# Reshaping a minibinder's interface with an XRE family regulator

The target is an XRE family transcriptional regulator from Bacillota, possibly a single domain of the protein. Its site is largely helical, mixing nonpolar side chains with charged ones.

Target sequence: MLEVDKEKIQKFLESDLTSDEIAEYSGIAYTTARELKDGITSIDEASFRTQVKLTYGYKIAFEGYVPEEVSLERRIAIVDAAIGINKIDGLVLTDEYIEKMYDMAHGRIKRSEFSEYVLNSDKAE

Starting minibinder, 64 residues: MSRPPRILRREAYRAARRGHSLREIVPIVAFVLWTFPGLSPEEEEAVHAEARRVRAEIRRERRQ

The binder's first helix lies against target Glu21, Glu24 and Tyr25. Its second crosses a mostly nonpolar surface that includes target Ile60, Ile78, Ala82 and Met101, and its third reaches target Arg74, Ile85 and Asp89.

All structures and effects here come from a computer's predictions, with no binding measurements behind them. Each mutant is compared with the parent sequence, meaning the best design so far, and swaps always refer to binder positions.

## 1. H20M/E24S/V26T/W34F

This mutant is predicted to bind more weakly than the starting design. It has no reliable pose, so only the old contacts offer clues. Binder Trp34 rests among target Val66, Ile78 and Met104 and hydrogen-bonds to the backbone of target Arg75. Phenylalanine is smaller and lacks the ring NH, a plausible cost, though the other swaps may contribute.

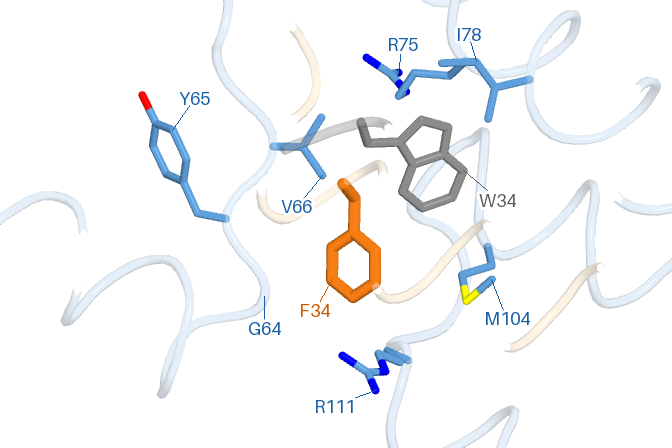
W34F laid onto the earlier pose, with the old side chain gray, the new one orange and target residues, including Val66, Arg75 and Ile78, blue. In every panel, a dashed line is a polar contact in that particular model; the text follows the consensus of the predictions, so the two can differ.

## 2. H20Q/R55G

Predicted affinity is about unchanged with H20Q/R55G, and the parent sequence stays. Binder Gly55 gives up arginine's salt bridge to target Asp89 and hydrogen bond to Asn86, while binder Gln20 only grazes target Ser115 and Leu119, where histidine packed. Those contacts apparently add little overall, perhaps because water competes well for polar groups.

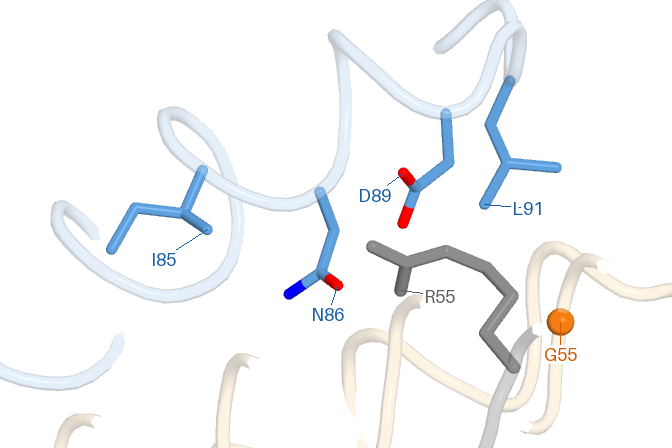
R55G beside target Asn86, Asp89 and Leu91.

## 3. E11L/A30E/W34Q/P37V

The result is a poorer predicted binder, with no dependable placement on the target. Binder Gln34 replaces a broad aromatic surface with a polar amide, and Glu30 introduces a charge where alanine brushed target Ile78 and Met101. Either could suit this nonpolar region badly.

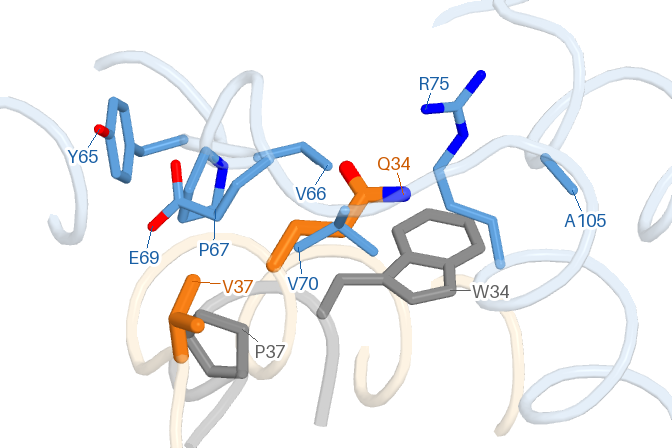
W34Q and P37V overlaid on the earlier pose, near target Val66, Pro67, Val70 and Arg75.

## 4. R10E/P27K/F31D/E44I

Predicted affinity decreases with these swaps, and the pose becomes uncertain. Charges replace binder Pro27, which lay against target Met101 and Phe114, and binder Phe31, which covered target Ile60. Burying charge is generally costly. The other swaps remove the salt-bridge partners of target Glu21 and Arg74.

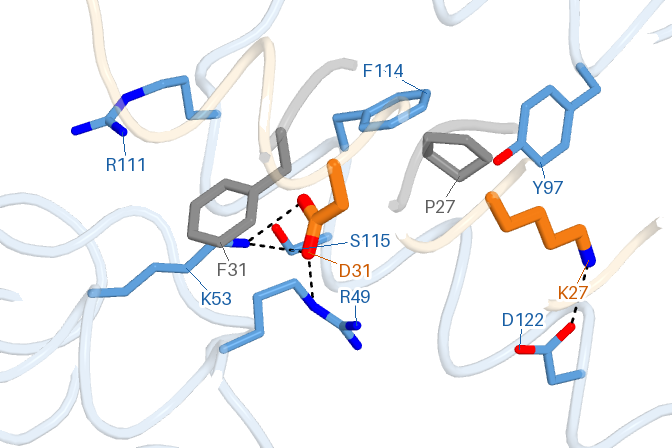
F31D and P27K with target residues including Tyr97, Arg111 and Phe114.

## 5. I7L/R10I/E24D/F31Y

This combination is expected to be a much stronger binder and becomes the parent sequence. Binder Tyr31 keeps phenylalanine's packing against target Ile60, Gly64 and Arg111, extends it to Tyr65 and Val66, and hydrogen-bonds to the target backbone at Ile60 and Tyr65. A ring tipped with a hydroxyl seems well suited to a nonpolar patch edged by available backbone groups.

Binder Ile10 trades a salt bridge with target Glu21 for broader packing across Glu21, Glu24 and Tyr25. Binder Leu7 stays against target Tyr25, while binder Asp24 loses glutamate's hydrogen bond to target Ser115. Tyr31 offers an appealing explanation for the gain, but the credit cannot be divided among the swaps.

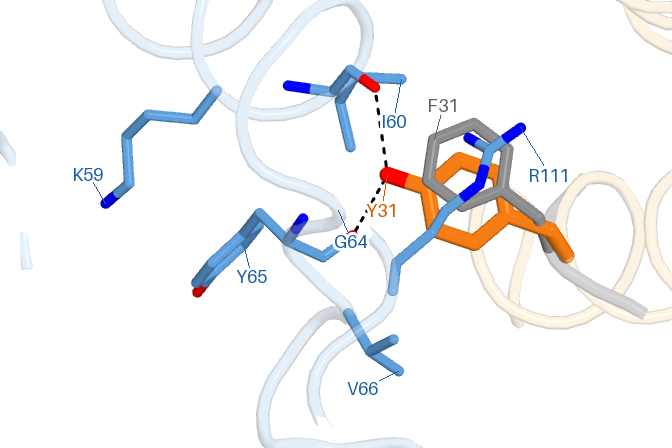
F31Y among target Ile60, Gly64, Tyr65, Val66 and Arg111.

## 6. R3H/E11R/S21D/V26S

Against the new parent sequence, this mutant is predicted to bind far more weakly. No trustworthy complex emerges. Binder Ser26 puts a small polar group where valine met target Ala82 and Met101. Repulsion may also matter, since binder Arg11 replaces the partner of target Arg111, and binder Asp21 replaces a serine bonded to target Asp122.

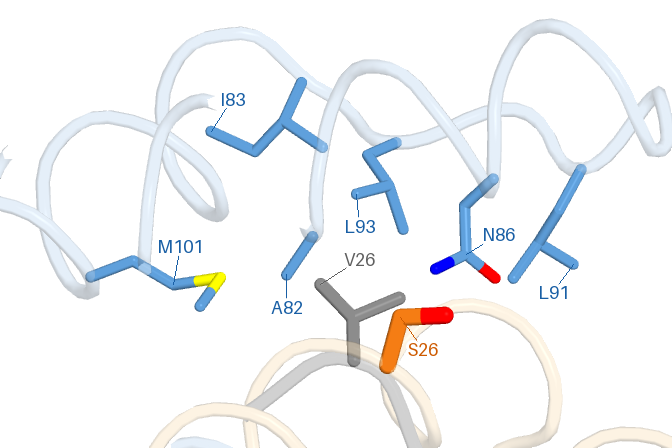
V26S superimposed on the earlier pose, with target Ala82, Asn86 and Met101.

## 7. L7F/I10W/R23I/Y31L

Predicted affinity falls sharply for this set, whose contacts cannot be assigned with confidence. Binder Leu31 lacks tyrosine's hydroxyl, and Ile23 cannot reproduce arginine's salt bridge with target Glu125. The larger rings at binder positions 7 and 10 might also crowd target Tyr25.

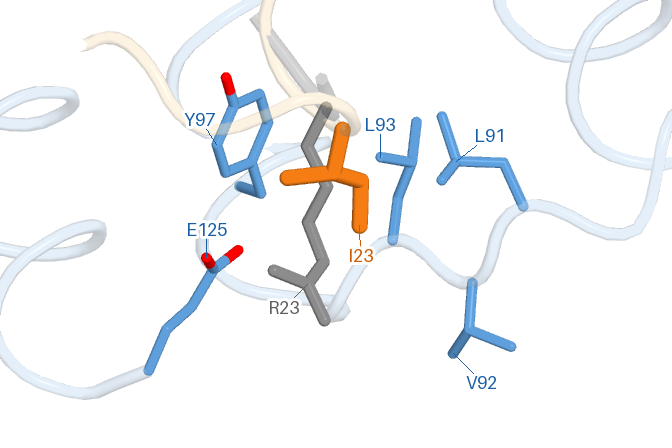
R23I placed on the earlier pose, beside target Leu91, Tyr97 and Glu125.

## 8. R6H/E11Y/R18I/L33F

These swaps give a much poorer predicted binder, without a settled pose. In the parent sequence, binder Arg6 pairs with target Glu24 and binder Glu11 with target Arg111. Histidine and tyrosine are mostly uncharged, so they probably sustain neither pairing. Binder Phe33 also adds bulk where leucine met target Ile78.

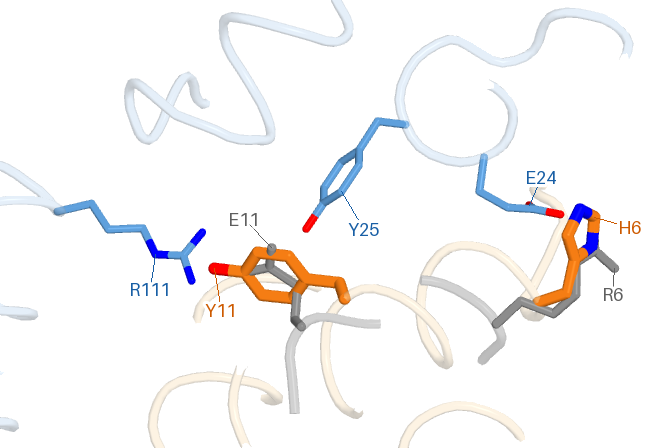
E11Y and R6H laid over the earlier pose, with target Glu24, Tyr25 and Arg111.

## 9. R3Y/H20I/V26F/Y31V

This mutant is expected to be a far weaker binder, and its placement is unresolved. Binder Val31 is probably too short to fill tyrosine's space beside target Ile60 and Tyr65, and it has no hydroxyl. Binder Phe26 may have the opposite problem, overfilling valine's place against target Ala82 and Met101.

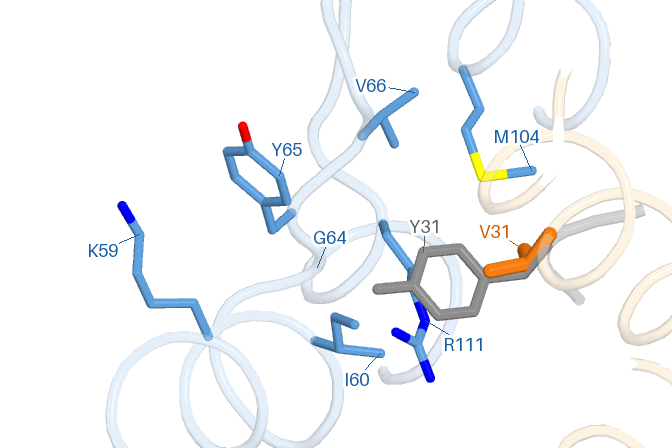
Y31V with target Ile60, Tyr65, Val66 and Arg111.

## 10. R17V/H20M/S21A/L22A

Predicted affinity decreases greatly with this group of swaps, leaving no convincing pose. Binder Ala21 lacks the hydroxyl that bonded to target Asp122, but the other replaced residues make limited contact, so the interface explains the drop poorly. Disturbing the turn between the binder's first two helices is one possibility.

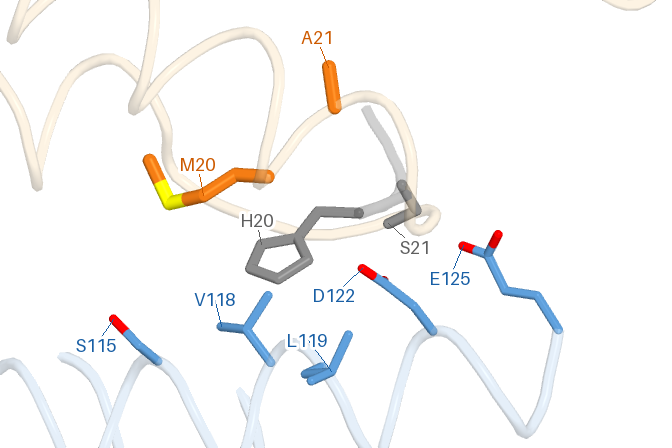
H20M and S21A overlaid on the earlier pose, near target Ser115, Leu119 and Asp122.

## 11. T35L/R55E

T35L/R55E is predicted to bind much more tightly and is carried forward as the parent sequence. Binder Leu35 meets target Ile60, as threonine did, but offers a larger, wholly nonpolar side chain. Binder Glu55 leaves arginine's partners, target Asn86 and Asp89, and lies against Ile88.

Elsewhere, binder Val26 gains contact with target Ile83 and binder Val29 with target Ala82, although hydrogen bonds to target Asp122 and Tyr97 are lost. Better seating of the second helix may outweigh those losses. Neither swap is tested alone.

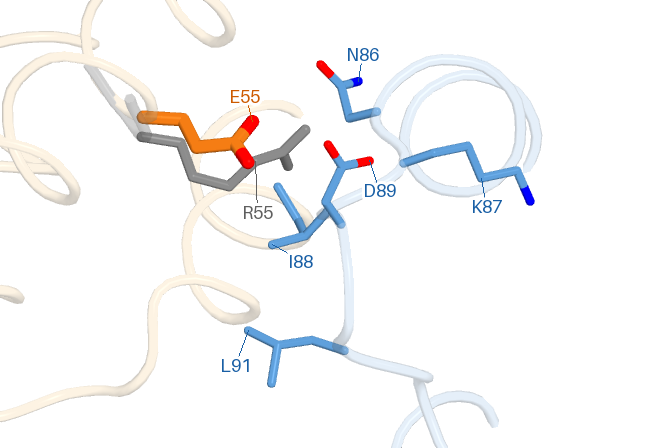
R55E beside target Asn86, Ile88 and Asp89.

## 12. D24E/Y31H/H48K/E55A

The mutant is a far poorer predicted binder than the updated parent sequence. Binder His31 keeps the backbone bond to target Tyr65 and adds a bond to Arg111, but loses the bond to Ile60 and the packing against Tyr65 and Val66. Binder Glu24 bonds to target Ser115 instead of Tyr97, binder Lys48 drops the bond to target Asn86, and binder Ala55 still reaches target Ile88. The smaller ring's reduced coverage may account for part of the decline.

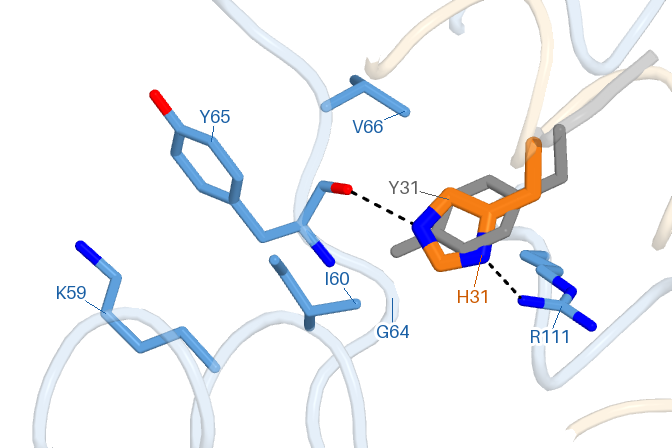
Y31H among target Ile60, Tyr65, Val66 and Arg111.

## 13. R6A/R23T

With R6A/R23T, predicted affinity drops steeply and the binder shifts. Binder Ala6 loses the salt bridge to target Glu24. Binder Thr23 gives up both the bridge to target Asp122 and the packing along Leu91, Leu93 and Tyr97. Arginine offers a long hydrocarbon stem as well as a charged tip, and these short replacements seem to supply neither function.

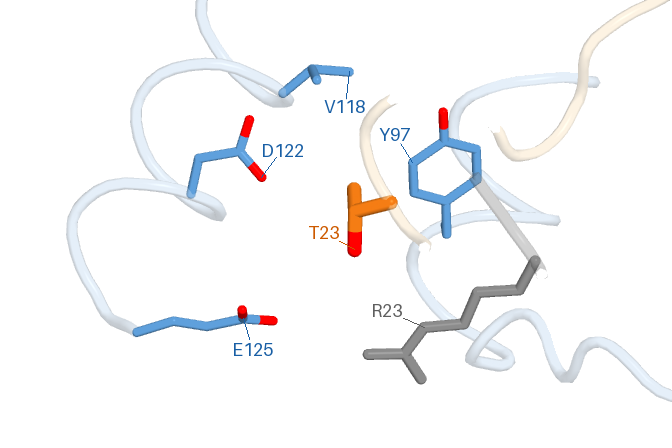
R23T with the old binder laid onto the new pose, near target Tyr97, Val118 and Asp122.

## 14. H48F/E55R

This pair is expected to make a weaker binder. Binder Phe48 still touches target Ile85 but cannot form histidine's hydrogen bond to Asn86. The restored binder Arg55 settles on target Leu91 without recovering its salt bridge, and binder Arg59 loses its bond to the backbone of target Asp89. Poorer polar anchoring of the third helix is a plausible cause.

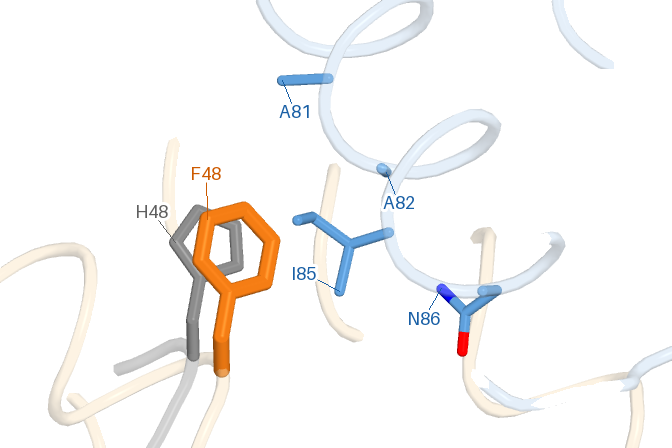
H48F beside target Ala81, Ala82, Ile85 and Asn86.

## 15. E11R/R18K

E11R/R18K is predicted to bind far more weakly, and no reliable arrangement is found. R18K is a conservative swap at a position that only skims target Leu119. Suspicion therefore falls on losing binder Glu11, which bonds to target Tyr25 and pairs with Arg111. An arginine there would face another positive charge.

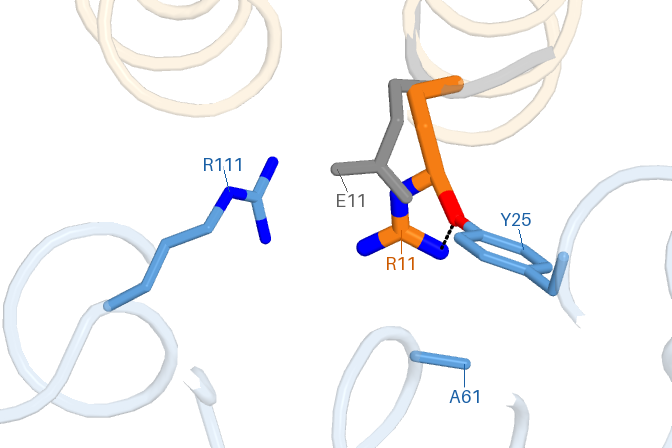
E11R with target Tyr25, Ala61 and Arg111.

## 16. L7A/L35F

A much poorer predicted binder results from L7A/L35F, with its pose in doubt. Both positions stay nonpolar, which suggests that size or shape matters. Binder Ala7 may fall short of target Tyr25, while the rigid ring of binder Phe35 may fit badly beside target Ile60.

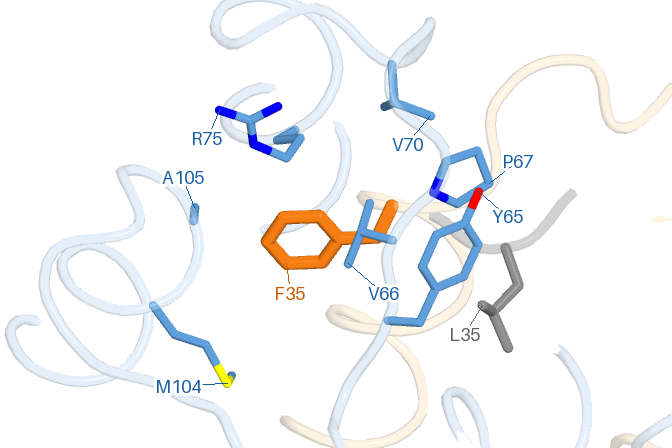
L35F superimposed on the earlier pose, near target Tyr65, Val66, Pro67 and Met104.

## 17. H20E/V26T/P27G/P41E

Predicted affinity is far lower for this mutant. Binder Thr26 keeps target Ala82 and Met101 and picks up Tyr97, but loses Ile83, Asn86 and Leu93. Binder Gly27 only brushes target Tyr97, Met101 and Phe114, where proline packed. Binder Glu20 makes slight contact and Glu41 no lasting contact, so thinner packing along the second helix seems a likely contributor.

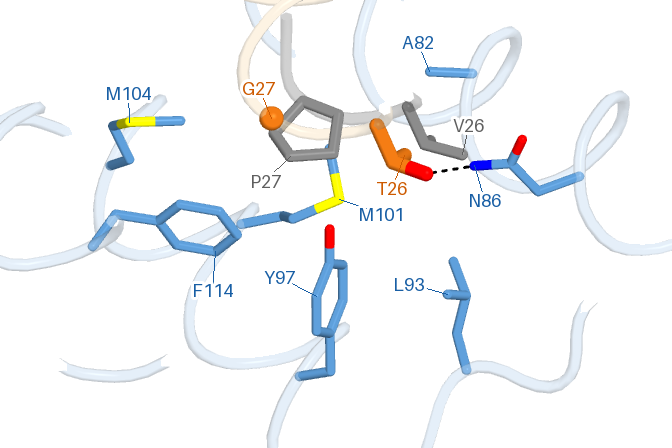
V26T and P27G facing target Ala82, Tyr97, Met101 and Phe114.

## 18. P27G/H48Y

P27G/H48Y is expected to be a much weaker binder. The backbone of binder Gly27 bonds to target Tyr97, but proline's packing disappears. Binder Tyr48 retains target Ile85 while losing the bond to Asn86, and binder Glu55 sits near the like-charged target Asp89. Both mutants carrying Gly27 fare badly, hinting that proline's ring supplies useful surface, though neither isolates it.

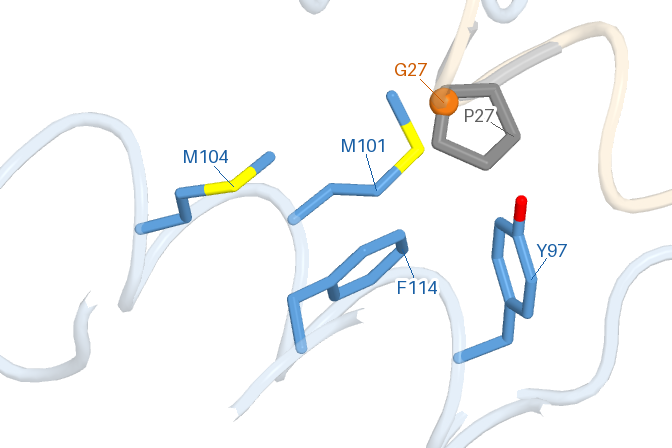
P27G beside target Tyr97, Met101, Met104 and Phe114.

## The best design and what the target favors

The best predicted binder is mutant 11, which carries I7L/R10I/E24D/F31Y/T35L/R55E and is expected to bind far more tightly than the start.

Final sequence: MSRPPRLLRIEAYRAARRGHSLRDIVPIVAYVLWLFPGLSPEEEEAVHAEARRVEAEIRRERRQ

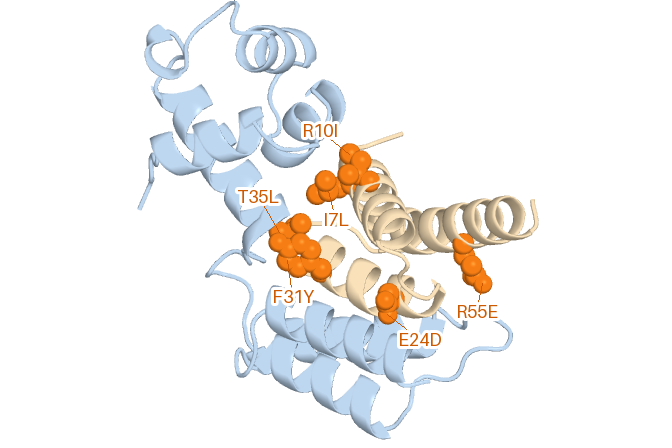
The whole final complex, with the target pale blue, the binder pale orange and side chains that differ from the start as orange spheres.

The predictions favor a closely fitted, mostly nonpolar second helix. Binder Val26 and Pro27 provide compact packing around target Met101, binder Trp34 spans target Val66, Ile78 and Met104, and binder Leu35 covers target Ile60. At binder position 31, tyrosine combines aromatic packing with hydrogen bonds to the target backbone.

Around this core, the favored design sets aliphatic side chains at binder positions 7 and 10 against target Tyr25. Binder Arg6, Glu11 and Arg23 complement the charges of target Glu24, Arg111 and Asp122, respectively. Binder His48 supplies a ring that can also bond to target Asn86, whereas position 55 does not appear to need a positive charge.

Because the swaps come in groups, each preference remains an inference. Taken together, the predictions argue against adding charge to the nonpolar core, shrinking binder positions 23, 27, 31 or 34, placing bulky rings at 26 or 35, and reversing the charge at 11.